# Substitutions in a minibinder against a helix-turn-helix domain protein

Our target is a helix-turn-helix domain protein from Candidatus Prometheoarchaeum syntrophicum.

Target sequence: MESVQDYSSIKQDKVSLLLGPDLVKVAKALSSPTRQKILRFLSEGPLDISAIAKKLNQTEANSSAQLAILQKSGLVISRYEPGNHGVRKICELRYNAIDIDLINA

Starting binder: SIKELYRKTFEELMKSDKKYTLEEAVIAALDFAVDFNDEDINAFVKVAEKFGGGYDKKDLKKMLKLLLAQ

In silico complex, binder last:
């Protein structure tokens, strides 16, 4: 794989998953209606924690907990930027689609 | 049960002298979960918000006590 950039931090069109631990993490992340809403919001572009919390009508702490699960699964990536009151966490989708291959595990 | 989930999670976290973030504690709980849904996360976060950033062993013991009392 060429190393022009860190592919793990660049948005990609889709991920292909086999049965196994990575699929378990993704399945757990997708099991929540709230986390699905977050993914829908991020489909329109990057958002910081405050914006996500506002769209969910939830506290920033709750949104941060939900986002941690999405990040652990690999579906969301984030970066920190300077903000007016410390740092901002900017979140975005890593993938547009997920492909699950049940046969070629 | 959710109470057994909390007990197992916090016993694991308390094996270390490390201070944990909210995110790390949530991920630890998820590793033990059979069913750790949005309502469970909301309840967990409400308890965690009573403590400052970074949870040491003393914080974790108090958090567990509050979670088990629900």
């Amino acid at each position: 794989m060429e190393s022009v950039q860190d592919y793990s931090s660049i948005k990609q069109d889709k991920v292909s998953l086999l049965l196994g631990p990575d699929l378990v993490k993704v399945a757990k992340a997708l099991s929540s209606p709230t986390r699905q809403k977050i993914l829908r919001f991020l489909s329109e572009g990057p958002l910081d924690i405050s914006a996500i919390a506002k769209k969910l009508n939830q506290t920033e702490a709750n949104s941060s907990a939900q986002l941690a699960i999405l990040q652990k699964s690999g579906l969301v990536i984030s970066r920190y930027e300077p903000g007016n009151h410390g740092v901002r966490k900017i979140c975005e989708l890593r993938y547009n689609a997920i492909d699950i291959d049940l046969i070629n595990a | 049960s959710i109470k057994e989930l909390y007990r197992k999670t916090f016993e694991e976290l308390m094996k270390s002298d490390k201070k944990y973030t909210l995110e790390e504690a949530v991920i630890a709980a998820l590793d033990f979960a059979v069913d750790f849904n949005d309502e469970d996360i909301n309840a967990f976060v409400k308890v965690a918000e009573k403590f400052g950033g970074g949870y040491d062993k003393k914080d974790l013991k108090k958090m567990l006590k509050l979670l088990l009392a629900q």

Every structure and outcome here is computed rather than measured, and each effect comes from comparing predicted interfaces.

## Ala29Leu, Ala43Lys and Tyr55Phe

Together, Ala29Leu, Ala43Lys and Tyr55Phe make predicted binding much stronger than in the starting design. They sit in the binder's second helix, its third helix and a loop, respectively. None holds a lasting contact with the target before or after, so the contacts don't explain the gain, and we can't credit any one substitution. We keep all three, and this mutant becomes our reference, the best design so far.

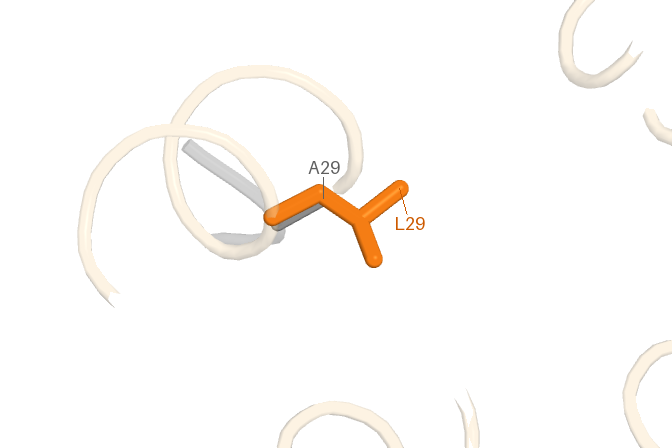
Ala29Leu, with no target residue near enough to draw; close-ups show the old side chain in gray, the new one in orange and any target residues in blue. These views use one predicted model apiece and draw its polar contacts as dashes; the description keeps to bonds found in a majority of the models.

## Glu49Phe

Next comes the binder carrying Glu49Phe, which roughly matches the reference in predicted binding. From the third helix, either side chain rests against the target's Ala61, suggesting that this contact doesn't need an acid. Elsewhere, the binder's Ile27 shifts from the target's Ile69 to Ala68. We keep glutamate.

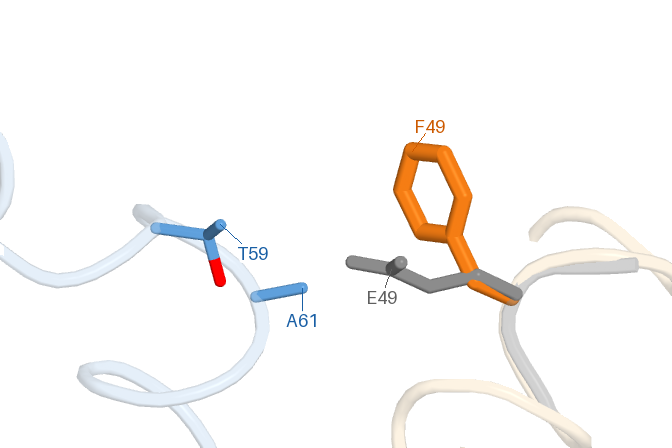
Glu49Phe beside the target's Thr59 and Ala61.

## Leu30Val

With Leu30Val, the complex is predicted to form more readily. Like leucine, this second-helix valine touches the target's Lys28 and Ile69 and makes a backbone hydrogen bond to Lys28. The differences lie nearby: the binder's Asp31 gains its own backbone hydrogen bond to that lysine, and its Ile27 trades the target's Ile69 for Ala68. Perhaps the shorter side chain lets the helix settle more comfortably. Val30 joins the reference.

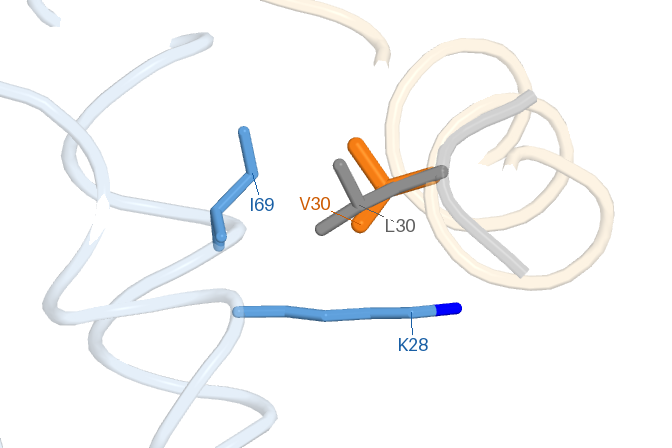
Leu30Val with the target's Lys28 and Ile69.

## Asn42Pro

Note that Asn42Pro is expected to weaken the complex greatly. Asparagine, in the binder's third helix, hydrogen-bonds to the target's Asn62, while proline merely leans against it. Proline also lacks the backbone amide hydrogen that a helix uses, so we probably pay for both a lost bond and a strained helix. Asn42 stays.

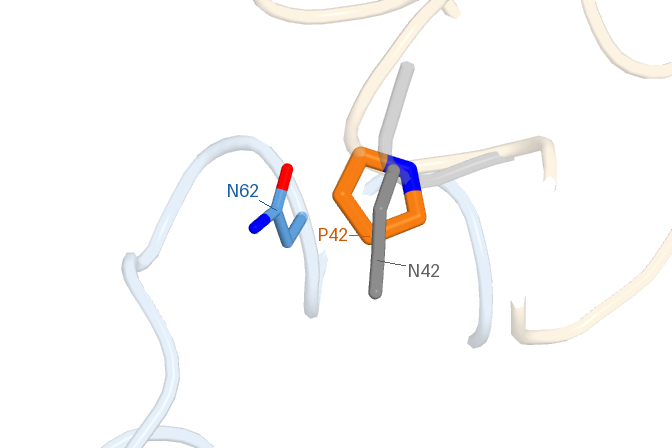
Asn42Pro next to the target's Asn62.

## Glu49Lys

Glu49Lys makes modelled binding much weaker. Lysine lies against the target's Ala61 just as glutamate does, so the contacts alone give no explanation. Since neutral phenylalanine is tolerated here, the likelier trouble is the added positive charge, rather than the missing negative one. The reference is unchanged.

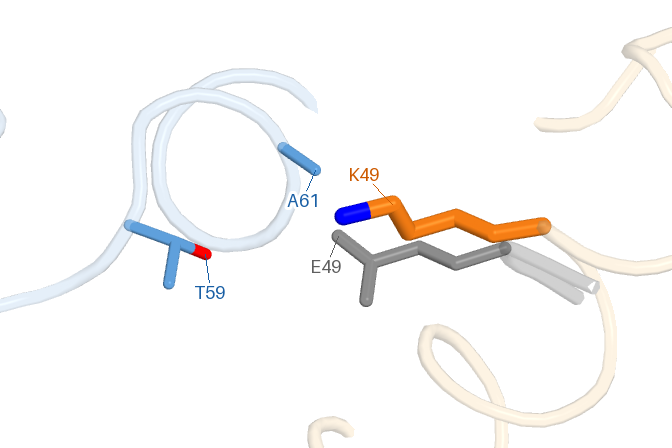
Glu49Lys with the target's Thr59 and Ala61.

## Asp38Tyr

Now take the binder carrying Asp38Tyr, which falls far short of the reference in predicted binding. The aspartate, early in the third helix, hydrogen-bonds to the target's Ser32, Thr34 and Gln66, and to the backbone of Thr34. With tyrosine, the binder can't be placed reliably, so we have no new contacts to read. A bulky neutral ring presumably can't replace a compact carboxylate among these hydrogen-bond donors. We keep aspartate.

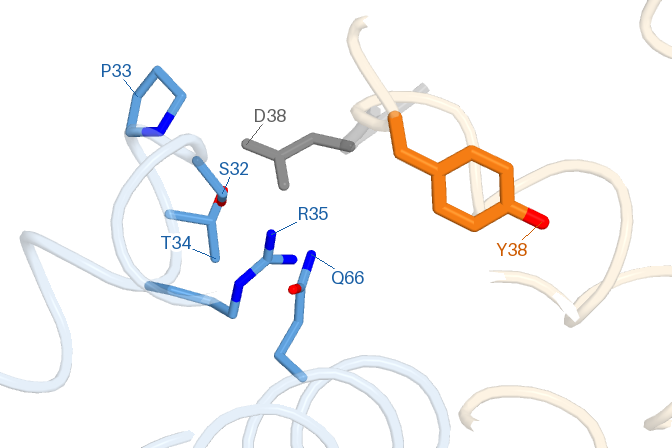
Asp38Tyr, laid onto the reference's pose, with the target's Ser32, Thr34, Arg35 and Gln66.

## Glu49Leu

After Glu49Leu, the modelled complex forms about as readily as before. Leucine preserves the contact with the target's Ala61. The binder's Ile41 loses touch with the target's Gln66, and its Val45 with the target's Asn62, at no evident net cost. Again a neutral side chain seems acceptable here, but it offers no advantage, and Glu49 remains.

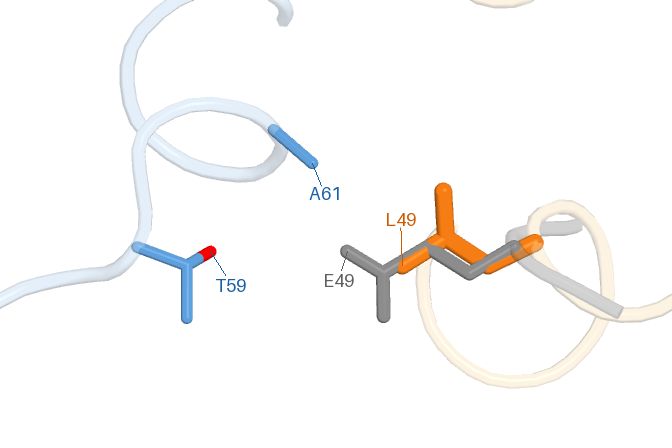
Glu49Leu near the target's Thr59 and Ala61.

## Asp38Glu

Notice that Asp38Glu is expected to leave the complex much weaker. Glutamate keeps the charge and the hydrogen bonds to the target's Ser32 and Thr34, including the backbone one, but loses the bond to the target's Gln66. One extra methylene apparently keeps the carboxylate from satisfying all its partners at once. We infer that reach matters at this site, and Asp38 stays.

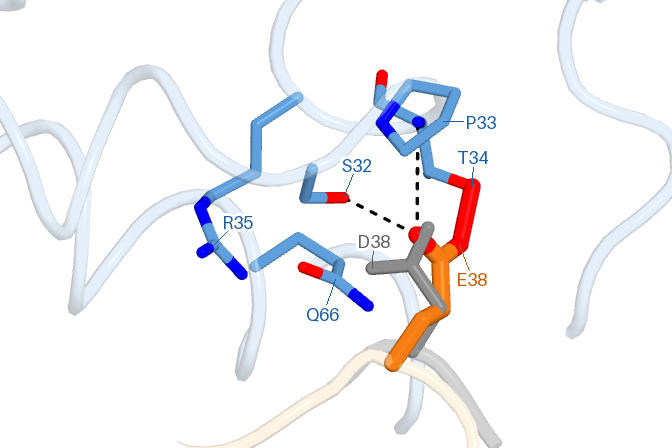
Asp38Glu among the target's Ser32, Pro33, Thr34, Arg35 and Gln66.

## Ala33Gly

Ala33Gly makes predicted binding stronger. In the binder's loop, alanine makes a backbone hydrogen bond to the target's Lys28, whereas glycine only grazes that lysine. The binder's Val30 and Asp31 let go of it too.

In exchange, the binder's Asp31 forms a salt bridge with the target's Lys72, its Asp35 settles against the target's Lys28, and its Phe36 makes a backbone hydrogen bond to the target's Arg35. Glycine allows backbone angles that alanine disfavors, which may let the loop rearrange to its neighbors' benefit. We carry Gly33 forward.

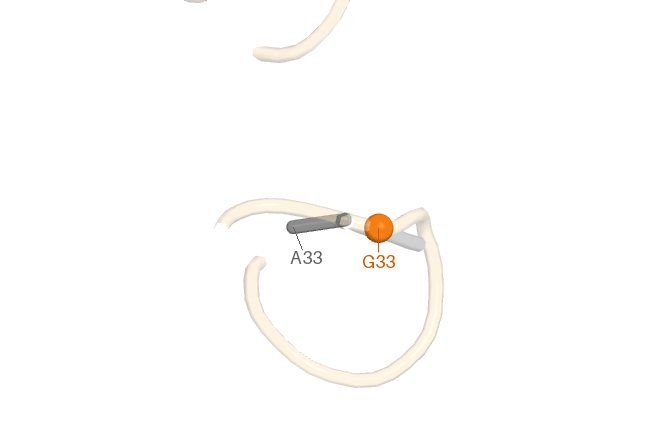
Ala33Gly, with the previous binder laid onto the new pose and no target residue close enough to draw.

## Val26Ile

Consider the binder carrying Val26Ile, which is predicted to bind about as well as the reference. Both branched side chains reach from the second helix to the target's Ala65 and Ile69, while the binder's neighboring Ile27 loses contact with the target's Ala68. This nonpolar patch seems to accept the extra carbon without rewarding it. We stay with valine.

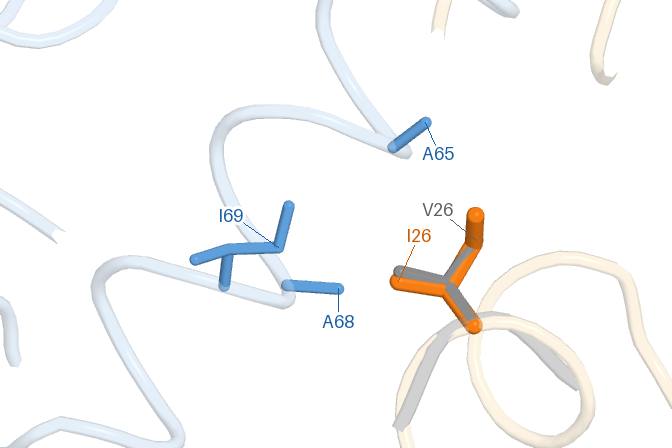
Val26Ile with the target's Ala65, Ala68 and Ile69.

## Phe32Ile

With Phe32Ile, the complex is predicted to form far less readily. Neither residue at this second-helix position keeps in touch with the target, so contacts don't account for the loss. The aromatic ring may support the binder's own fold, though that is conjecture. Phe32 stays.

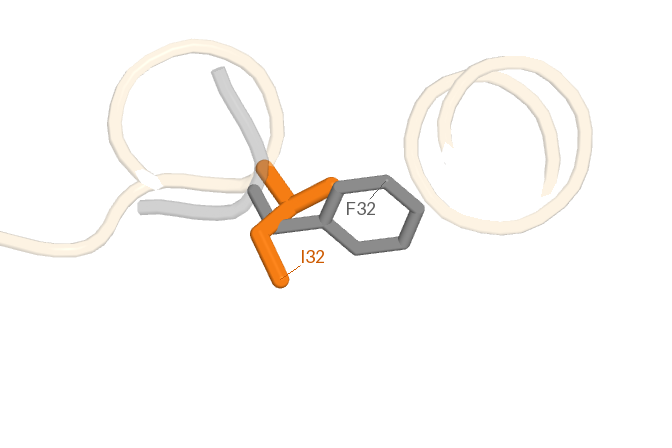
Phe32Ile, with no target residue within drawing distance.

## Asp31Gln

Note that Asp31Gln is expected to leave the strength of the complex about the same. This second-helix residue gives up its salt bridge with the target's Lys72, but glutamine still lies against that lysine. The charge pair may contribute little, as often happens when water competes for both partners. We retain Asp31.

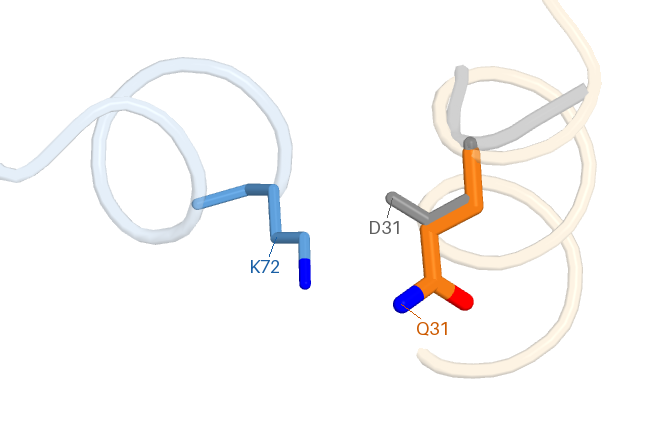
Asp31Gln beside the target's Lys72.

## Glu23Phe

Glu23Phe makes computed binding weaker. Glutamate, in the binder's second helix, hydrogen-bonds to the target's Ser64 and touches its Ala68. Phenylalanine keeps the Ala68 contact and reaches the target's Gln71, and the binder's Val26 now meets Ala68 as well. The ring can't supply the hydrogen bond, however, and the added packing apparently doesn't compensate. Glu23 stays.

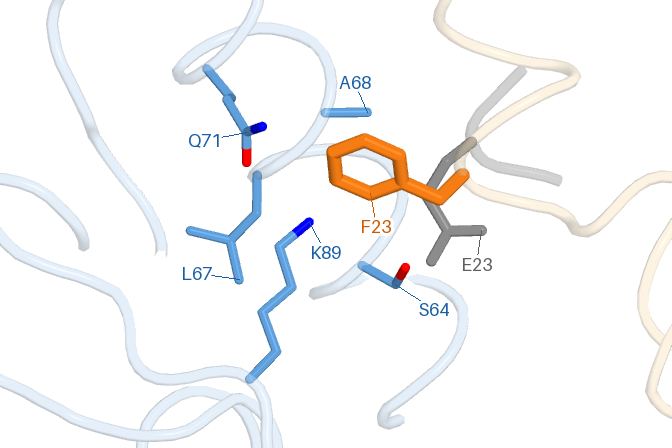
Glu23Phe with the target's Ser64, Leu67, Ala68, Gln71 and Lys89.

## Ile41Pro

We turn to the binder carrying Ile41Pro, which trails far behind the reference in predicted binding. Isoleucine extends from the third helix to the target's Ala65, Gln66 and Ile69, while proline holds no consistent contact. The binder's Asp35 also leaves the target's Lys28, and its Asp38 loses the hydrogen bond to the target's Gln66. Lost packing and a distorted helix could both contribute. We keep isoleucine.

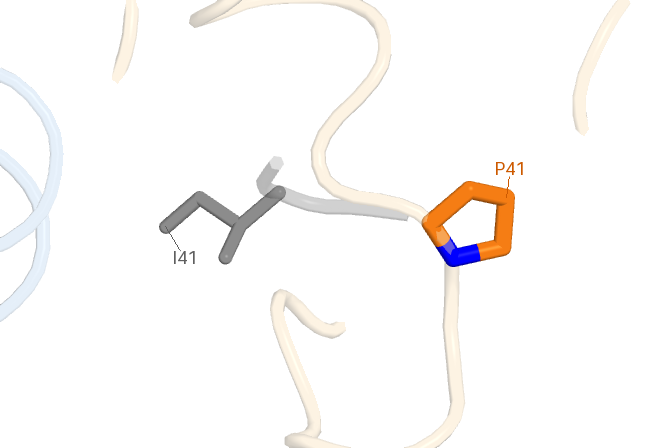
Ile41Pro, with the reference laid onto the mutant's pose and no target residue near enough to draw.

## Asp35Val, Asp38Ala and Ile41Lys

With Asp35Val, Asp38Ala and Ile41Lys together, the modelled complex forms far less readily, and the binder's placement is uncertain. In the reference, the loop's Asp35 touches the target's Lys28, Asp38 makes its cluster of hydrogen bonds, and Ile41 covers a largely nonpolar patch. Alanine can't make those side-chain bonds, and lysine would bring a charge to that patch. Either could hurt, but this mutant doesn't separate the three substitutions. We keep none.

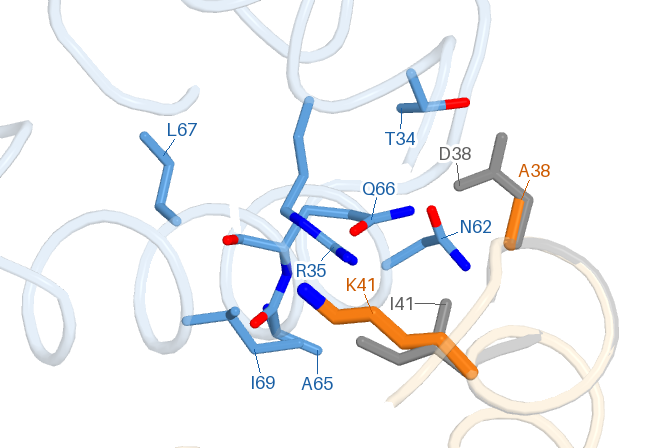
Ile41Lys and Asp38Ala, laid onto the reference's pose, with target residues including Thr34, Ala65, Gln66 and Ile69.

## Glu23Phe, Asp31Tyr and Asn42Asp

Observe that Glu23Phe, Asp31Tyr and Asn42Asp together are expected to weaken the complex greatly. The original residues supply, in order, a hydrogen bond to the target's Ser64, a salt bridge to its Lys72 and a hydrogen bond to its Asn62. No trustworthy arrangement emerges for the mutant, so we can't say which survive. Glu23Phe is unfavorable alone, but the shares of the other two are unknown. The reference stands.

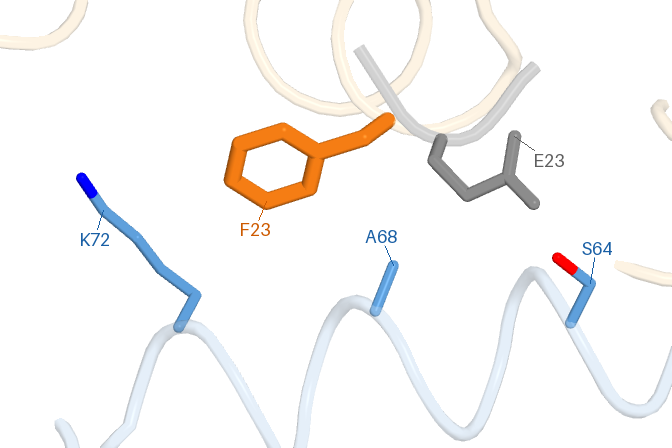
Glu23Phe, with the mutant laid onto the reference's pose, beside the target's Ser64, Ala68 and Lys72.

## The resulting design

The best design overall carries Ala29Leu, Leu30Val, Ala33Gly, Ala43Lys and Tyr55Phe, and is predicted to bind far better than the start.

Final binder: SIKELYRKTFEELMKSDKKYTLEEAVIALVDFGVDFNDEDINKFVKVAEKFGGGFDKKDLKKMLKLLLAQ

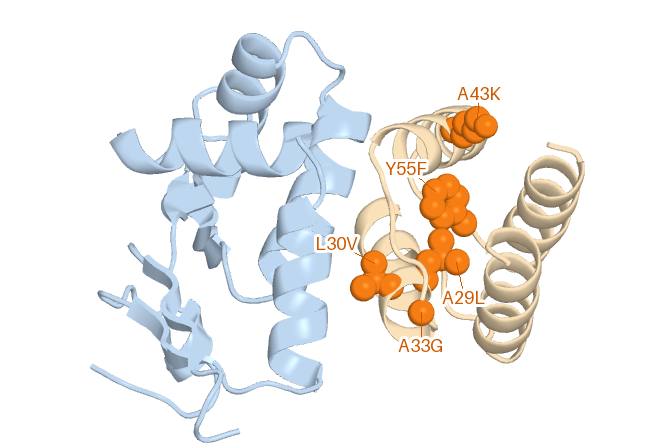
The whole final complex, with the target in pale blue, the binder in pale orange and side chains that differ from the start as orange spheres.

## What this target wants from a binder

The predictions favor nonpolar packing bordered by well-placed hydrogen bonds. The binder's Val26, Ile27, Phe36 and Ile41 cover the target's Ala65, Ala68 and Ile69, while its Leu22 and Val45 meet the target's Ala61. At binder position 38, the preference is for aspartate, whose short carboxylate engages the target's Ser32, Thr34 and Gln66. Positions 23 and 42 appear to want hydrogen-bonding side chains, here glutamate and asparagine, for the target's Ser64 and Asn62.

The predictions also favor the smaller Val30 and flexible Gly33 in the binder and, away from the target, Phe32 and the combination of Leu29, Lys43 and Phe55. They tolerate isoleucine at 26, glutamine at 31, and phenylalanine or leucine at 49, although the last two were tried before the final design, where Glu49 hydrogen-bonds to the target's Thr59. They argue against proline at 41 or 42, lysine at 49, phenylalanine at 23, isoleucine at 32, and a larger side chain at 38, even one with the same charge.